# Side-chain swaps in a minibinder against a four-helix bundle protein

The site on this four-helix bundle protein posed a mixed chemical problem: aromatic and aliphatic side chains lay among charged ones, so a binder had to cover nonpolar surface while accommodating polar neighbours. All structures and outcomes below were predicted by computation, and none was checked by experiment.

Target sequence: MPAQSFENLVVWQKAHQYVLCIYRITKGFPKDELFALVNQMRRASASITANIAEGFVREGQKDKLHFYNISQGSLEETKNFIILSKDLGYMSKENKTQLLAQACEVGRLLNAYRQGLMKYY

Starting binder, 89 residues: SDSELLALIYNPKFQQKVIRLAQRAEEDGDEDAEEELAEILRGFTRKQRRRLYSMVLLQIQGIGDDVIDMLAKIFKKVDEEEDDDDDDD

In silico complex, binder last:
């Protein structure tokens, strides 16, 4: 029952696919980045979906907004690392374009949800 | 019962009914749909209505701001009725 709840959320599904893409693409990064840039990118990306799931089960609107704000901050952090990764030569222009497009869609959904919560609150 | 109301809040078909009523109220100007949704909401507590709203909002994909505004308007209306009842004396 609870597992079906957040897994059915469009924002979670889009964010989850984004996280999977980051994990896949960072496998090709230099091995000396494993505990540096790769670790930071994967931590930030996993935080996006974790905070969506946490906000989903919270009952108070302030608590929900808190977790969705953290999720959006983590999303922006991943966009920063994607730009850095491309400029360092670790990922292709095509992968950067794909990931930033996915990040934009997730950000749009997060913002729409946060704005919708504030309309009733 | 409270457990039955909680089950409705997490029921996707019920969430979709709430969305459809808000859509009819906004897009069609359907005053009967608006009142039907308000009557449904009166059966819930304020905390339950907030939970329902958050669940419905997560089901809405690409729905325009106007429908979300109508949804919020109807939920607020019921909350305000509850406050006025407390002040009737």

Each mutant was compared with the template, meaning the best design up to that point.

## 1. Y53L, L57M, D65Q

Binder Tyr53 hydrogen-bonded to the target's Gly116 backbone and touched Tyr120, Leu57 met target Tyr113, Gly116 and Leu117, and Asp65 grazed target Lys119. Predicted affinity fell sharply. No reliable complex emerged, perhaps because two neighbouring nonpolar contacts were reshaped together.

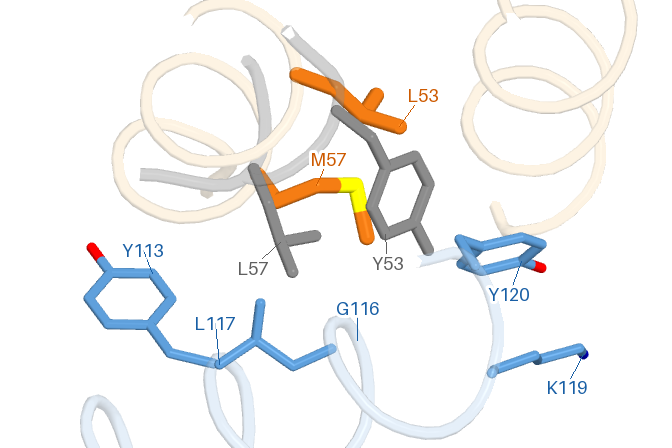
L57M and Y53L, with old side chains gray and new ones orange, beside target Tyr113, Gly116 and Tyr120 in blue. Dashes in these pictures mark polar contacts in a single prediction; the text follows the consensus of the predictions, so the two can differ.

## 2. R51M, Q61G, D79H

Binder Arg51 paired with target Glu59, Gln61 touched target Val10, and Asp79 hydrogen-bonded to target Tyr120. Computed binding went down, and the binder's placement became uncertain. Removing polar partners and loosening a loop with glycine may both have contributed.

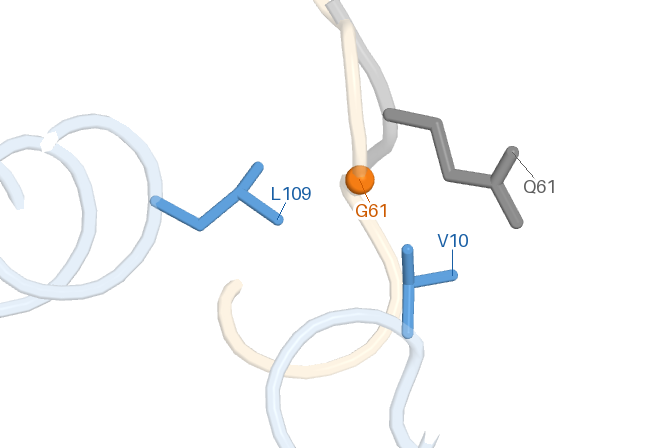
Q61G beside target Val10 and Leu109.

## 3. S54D, Q59N, D65E

Binder Ser54 touched target Lys64, Gln59 had no steady partner, and Asp65 grazed target Lys119. Predicted affinity rose sharply, and this mutant became the template.

Asp54 formed a salt bridge with target Lys64 and hydrogen bonds to Tyr113 and Tyr121. Asn59 bonded to the target's Val10 backbone, and the longer Glu65 paired with target Lys119. Binder Arg51 exchanged its salt bridge for a bond to the target's Phe56 backbone. This richer polar network probably explained the gain, though no swap was isolated.

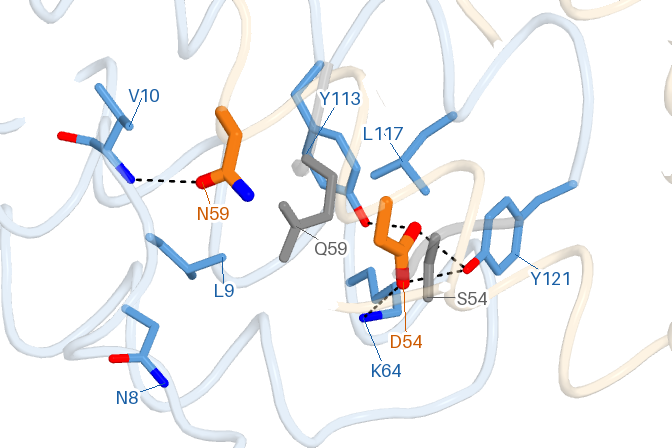
S54D and Q59N with target Val10, Lys64, Tyr113 and Tyr121.

## 4. D54T, N59Q, Q61E

Binder Asp54 linked target Lys64, Tyr113 and Tyr121, Asn59 held target Val10, and Gln61 now touched target Lys14 and Leu109. Computed binding dropped steeply. Thr54 and Gln59 lacked their predecessors' polar bonds, a loss that apparently outweighed a salt bridge from Glu61 to target Lys14.

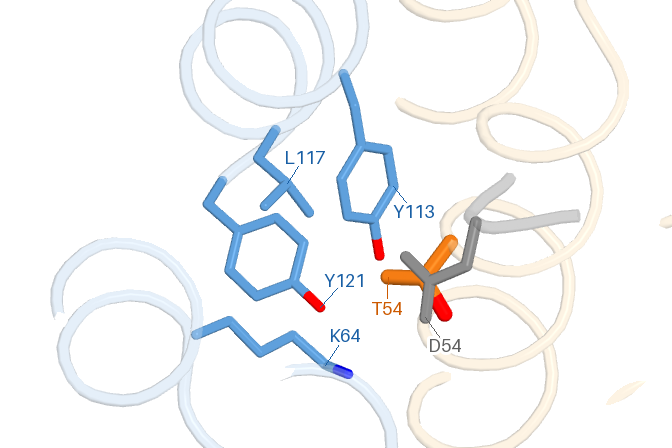
D54T among target Lys64, Tyr113 and Tyr121.

## 5. R51W, N59F, D79W

Aromatics replaced binder Arg51, Asn59 and Asp79, which hydrogen-bonded to target Phe56, Val10 and Tyr120, respectively. The swaps were expected to hurt severely. No dependable pose was found, suggesting that bulky rings could not substitute for those bonds.

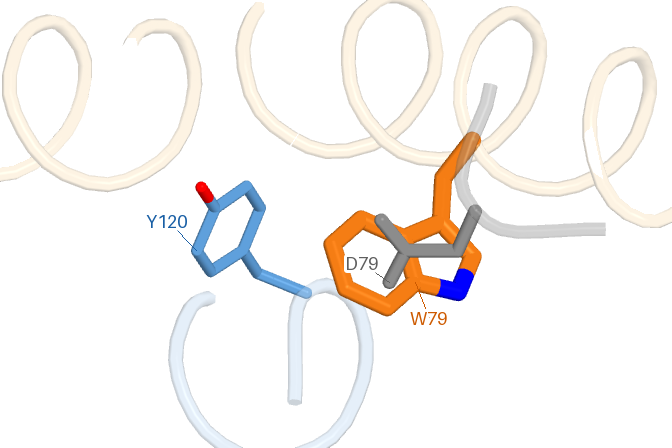
D79W next to target Tyr120.

## 6. R50K, Q61D, D69S

Binder Arg50 lay against target Tyr120 and Tyr121, Gln61 met target Lys14 and Leu109, and Asp69 paired with target Lys119. Predicted affinity increased, and all three swaps were kept.

Lys50 retained both tyrosine contacts, Ser69 hydrogen-bonded to target Lys119, and Asp61 gained a salt bridge to target Arg108. That pairing may have more than offset repulsion from nearby target Glu105.

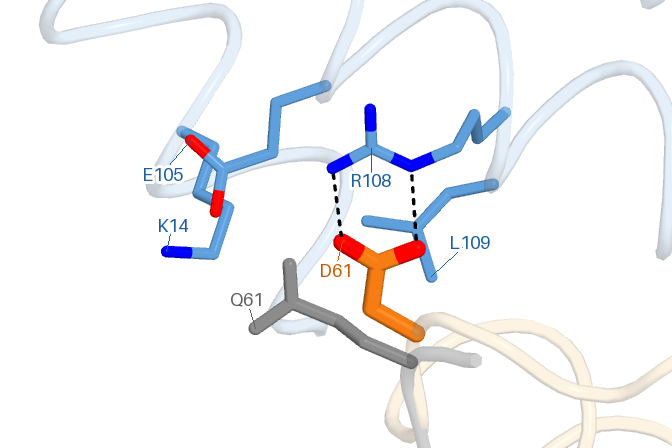
Q61D with target Glu105, Arg108 and Leu109.

## 7. L6M, K50F, R51K, D85N

Binder Lys50 touched target Tyr120 and Tyr121, and Arg51 touched target Phe56; Leu6 and Asp85 made little or no contact. Computed binding went far down. Phe50 shifted to target Leu117 and Tyr120, Lys51 left target Phe56, and binder Asp54 lost its bond to target Tyr121, suggesting a disturbance beyond the swapped positions.

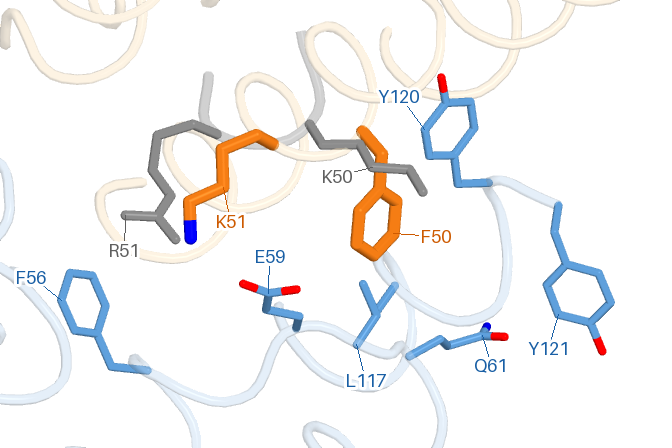
K50F and R51K with target Phe56, Tyr120 and Tyr121.

## 8. Y10L, L58F, I68L

Binder Leu58 occupied a pocket of target Leu9, Val11, Phe56, Tyr68 and Tyr113. Binder Tyr10 touched target Pro2 and Gln4, and Ile68 met target Ala112 and Lys119. Predicted affinity decreased greatly. Phe58 kept the pocket contacts, but its backbone hydrogen bond moved from target Val11 to Val10, possibly because the ring displaced the helix.

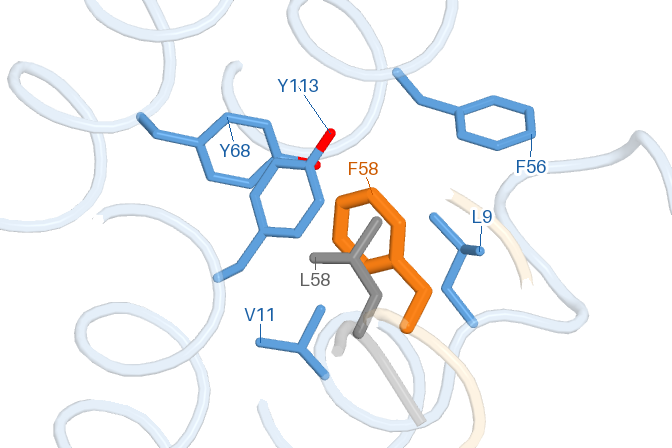
L58F among target Leu9, Val11, Phe56, Tyr68 and Tyr113.

## 9. R51L, L58D, I68N

Binder Arg51 touched target Phe56, Leu58 filled the pocket, and Ile68 met target Ala112 and Lys119. These swaps were predicted to diminish binding greatly. Asp58 lost the aromatic contacts, and binder Asn59 released target Val10. A carboxylate, costly to strip of water, probably suited this nonpolar pocket poorly.

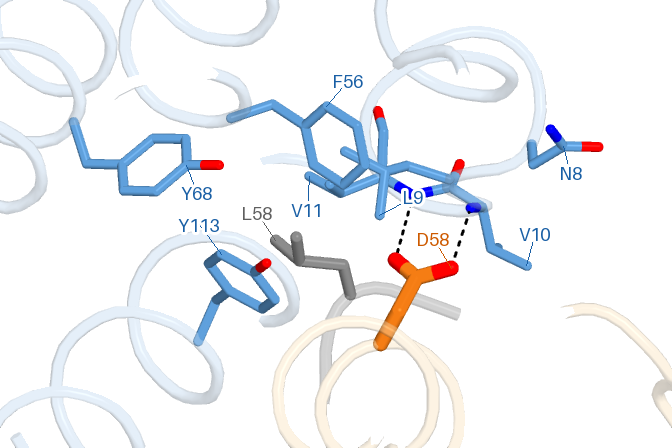
L58D with target Leu9, Val10, Val11 and Tyr113.

## 10. K50Q, N59H, E65Y, A72I

Binder Lys50 and Ala72 both touched target Tyr120, Asn59 bonded to target Val10, and Glu65 paired with target Lys119. Predicted affinity fell steeply, leaving no trustworthy complex. Lost polar pairing and crowding at binder position 72 were plausible causes.

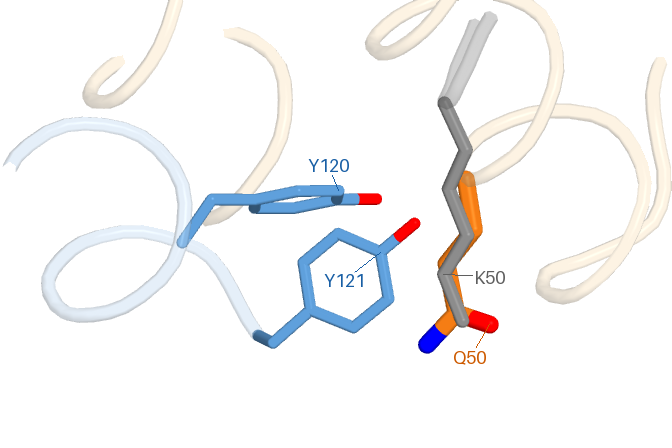
K50Q beside target Tyr120 and Tyr121.

## 11. L6M, Y53F, M55V, D85N

Binder Tyr53 bonded to target Gly116 and touched Tyr120, while Met55 met target Leu9 and Phe56; binder Leu6 and Asp85 were peripheral. Computed binding went up, making this mutant the template.

Phe53 kept both ring contacts without the hydrogen bond, and Val55 retained only target Phe56. Met6 and Asn85 remained peripheral. The hydroxyl thus seemed dispensable, but the contacts did not explain the gain.

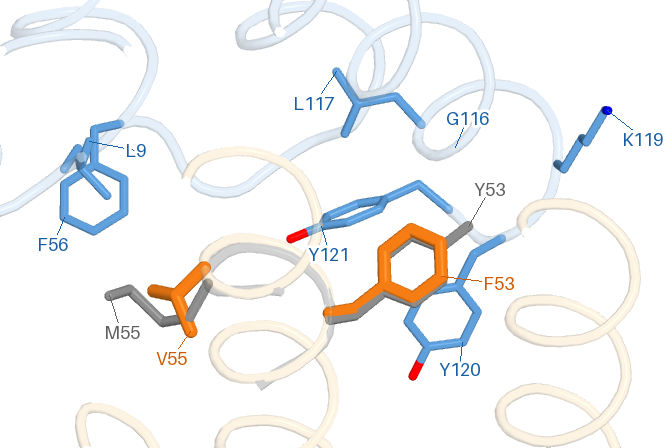
Y53F and M55V with target Leu9, Phe56, Gly116 and Tyr120.

## 12. R49K, L57S, L58F

Binder Arg49 brushed target Tyr120, Leu57 rested against target Tyr113, and Leu58 filled the pocket. A large decrease in predicted affinity followed. Ser57 still reached target Tyr113, but Phe58 missed target Phe56, and binder Asp61 lost target Arg108. Reshaping both leucines may have unseated the adjoining loop.

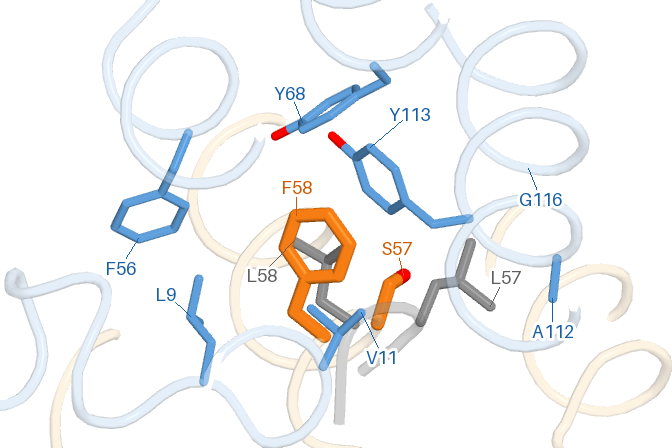
L58F and L57S with target Val11, Phe56 and Tyr113.

## 13. K50M, F53L, L58I, I68V

Binder Lys50 and Phe53 touched target Tyr120, Leu58 sat in the pocket, and Ile68 met target Ala112 and Gln115. The combination was expected to hurt badly. The binder could not be placed reliably although every replacement was nonpolar, suggesting that shape mattered too.

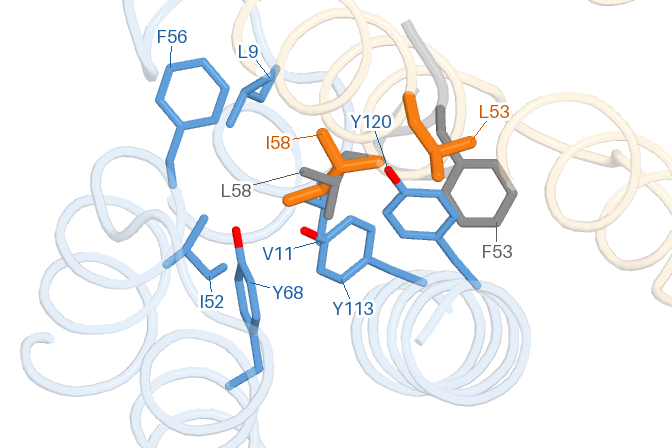
L58I and F53L with target Phe56, Tyr68, Tyr113 and Tyr120.

## 14. D54K, L57F, N59S

Binder Asp54 paired with target Lys64, Leu57 touched target Tyr113, and Asn59 bonded to target Val10. Computed binding plunged, and no convincing pose remained. Placing a lysine opposite target Lys64 probably turned attraction into repulsion.

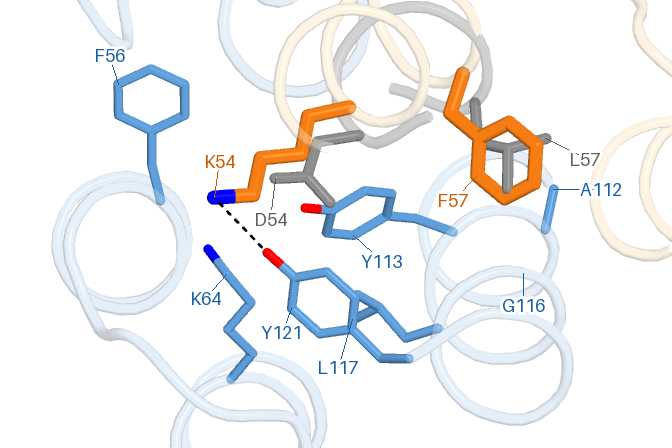
D54K and L57F with target Lys64, Tyr113 and Tyr121.

## 15. D54G, D61K, K76T

Binder Asp54 and Asp61 paired with target Lys64 and Arg108, respectively, and Lys76 bonded to the target's Lys119 backbone. Predicted affinity fell far below the template's. The geometry was uncertain, but removing both acids likely contributed.

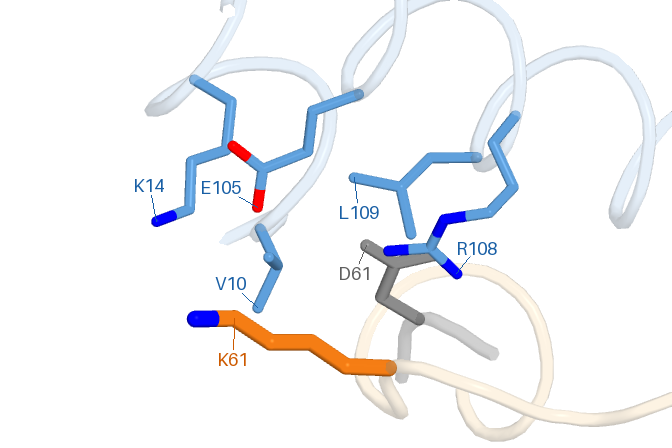
D61K near target Lys14, Glu105 and Arg108.

## 16. R49N, L58F, D61T, E65L

Binder Arg49 brushed target Tyr120, Leu58 filled the pocket, and Asp61 and Glu65 paired with target Arg108 and Lys119. The swaps were predicted to diminish binding strongly. Phe58 kept the pocket contacts, but both salt bridges vanished, which plausibly explained part of the loss.

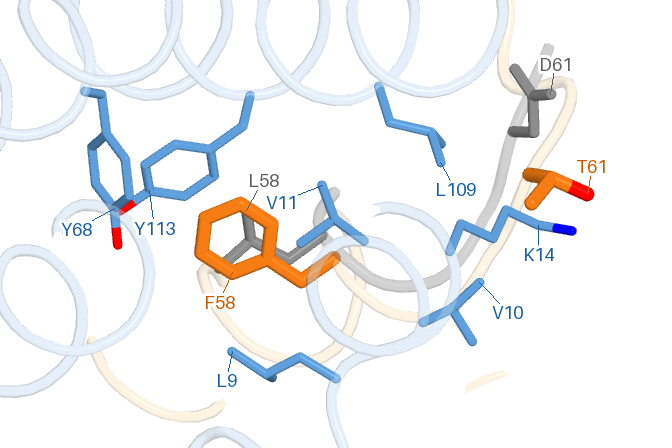
L58F and D61T with target Val11, Leu109 and Tyr113.

## 17. K50E, L58V, D61L

Binder Lys50 touched target Tyr120 and Tyr121, Leu58 occupied the pocket, and Asp61 paired with target Arg108. Computed binding went down sharply. Glu50 kept both tyrosines, but Leu61 lacked the salt bridge and Val58 reached only target Leu9 and Val11. Valine seemed too short for the aromatic wall.

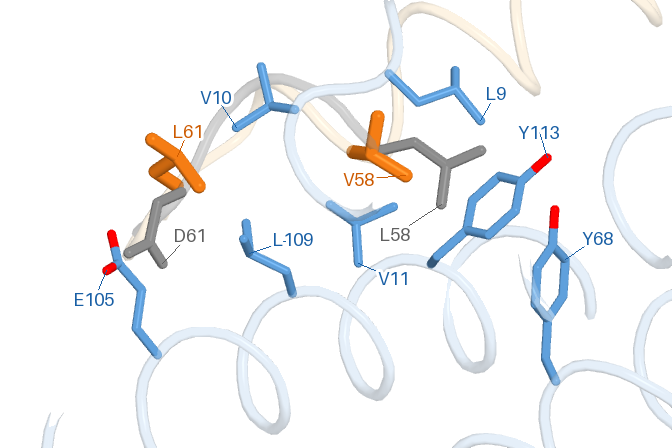
L58V and D61L with target Leu9, Val11, Leu109 and Tyr113.

## 18. R51G, F53V, I60W, D79L

Binder Arg51 bonded to the target's Phe56 backbone, Phe53 and Asp79 engaged target Tyr120, and Ile60 grazed target Leu109. Predicted affinity decreased steeply, with no reliable pose. Besides removing contacts, glycine and valine may have destabilized the binder's helix.

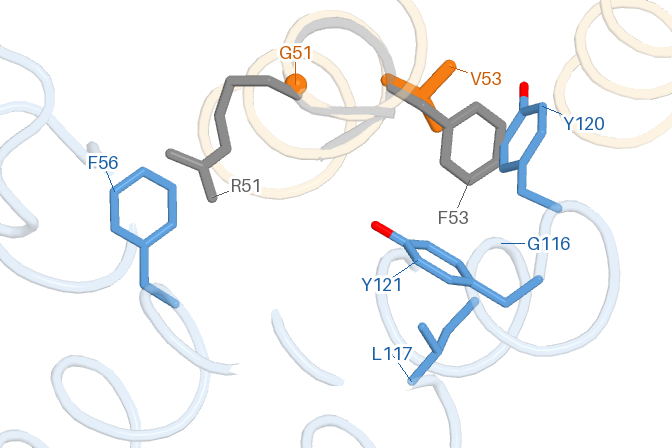
F53V and R51G with target Phe56, Gly116 and Tyr120.

## 19. R51H, L57F, F75V

Binder Arg51, Leu57 and Phe75 contacted target Phe56, Tyr113 and Tyr120, respectively. These swaps were expected to hurt greatly. The complex was poorly defined, perhaps reflecting excess bulk at binder position 57 and too little at 75.

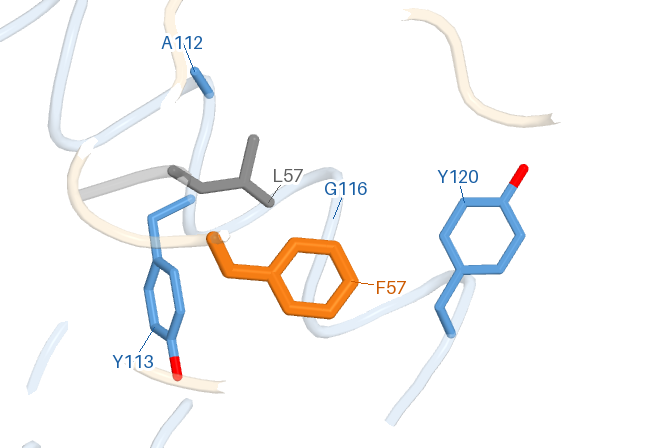
L57F beside target Ala112, Tyr113 and Gly116.

## The resulting design and the target's preferences

Mutant 11 was the best overall, with predicted affinity far above the start. It carried L6M, R50K, Y53F, S54D, M55V, Q59N, Q61D, D65E, D69S and D85N.

Final sequence: SDSELMALIYNPKFQQKVIRLAQRAEEDGDEDAEEELAEILRGFTRKQRKRLFDVVLLNIDGIGEDVISMLAKIFKKVDEEEDDNDDDD

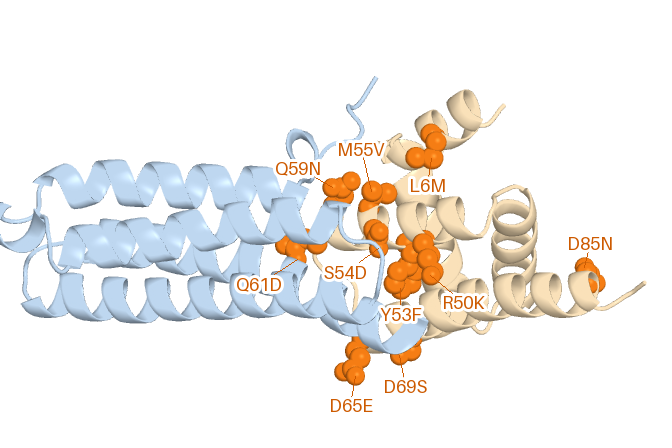
The final complex, with the target pale blue, the binder pale orange and side chains differing from the start as orange spheres.

Because swaps always came in groups, preferences at single positions remained inferences. The predictions favored a closely fitted nonpolar centre on the binder: leucine at 58 in the aromatic-lined pocket, leucine at 57 against target Tyr113, and an aromatic ring at 53 over target Gly116. Binder Lys50, Ala72, Phe75, Lys76 and Asp79 surrounded target Tyr120.

Around that centre, they favored acids at binder positions 54, 61 and 65, facing target Lys64, Arg108 and Lys119, with binder Arg51 and Asn59 hydrogen-bonding to the target backbone. They disfavored combinations that resized or charged Leu58, removed the ring at 53, neutralized or reversed those acids, or replaced hydrogen-bonding side chains with bulky aromatics.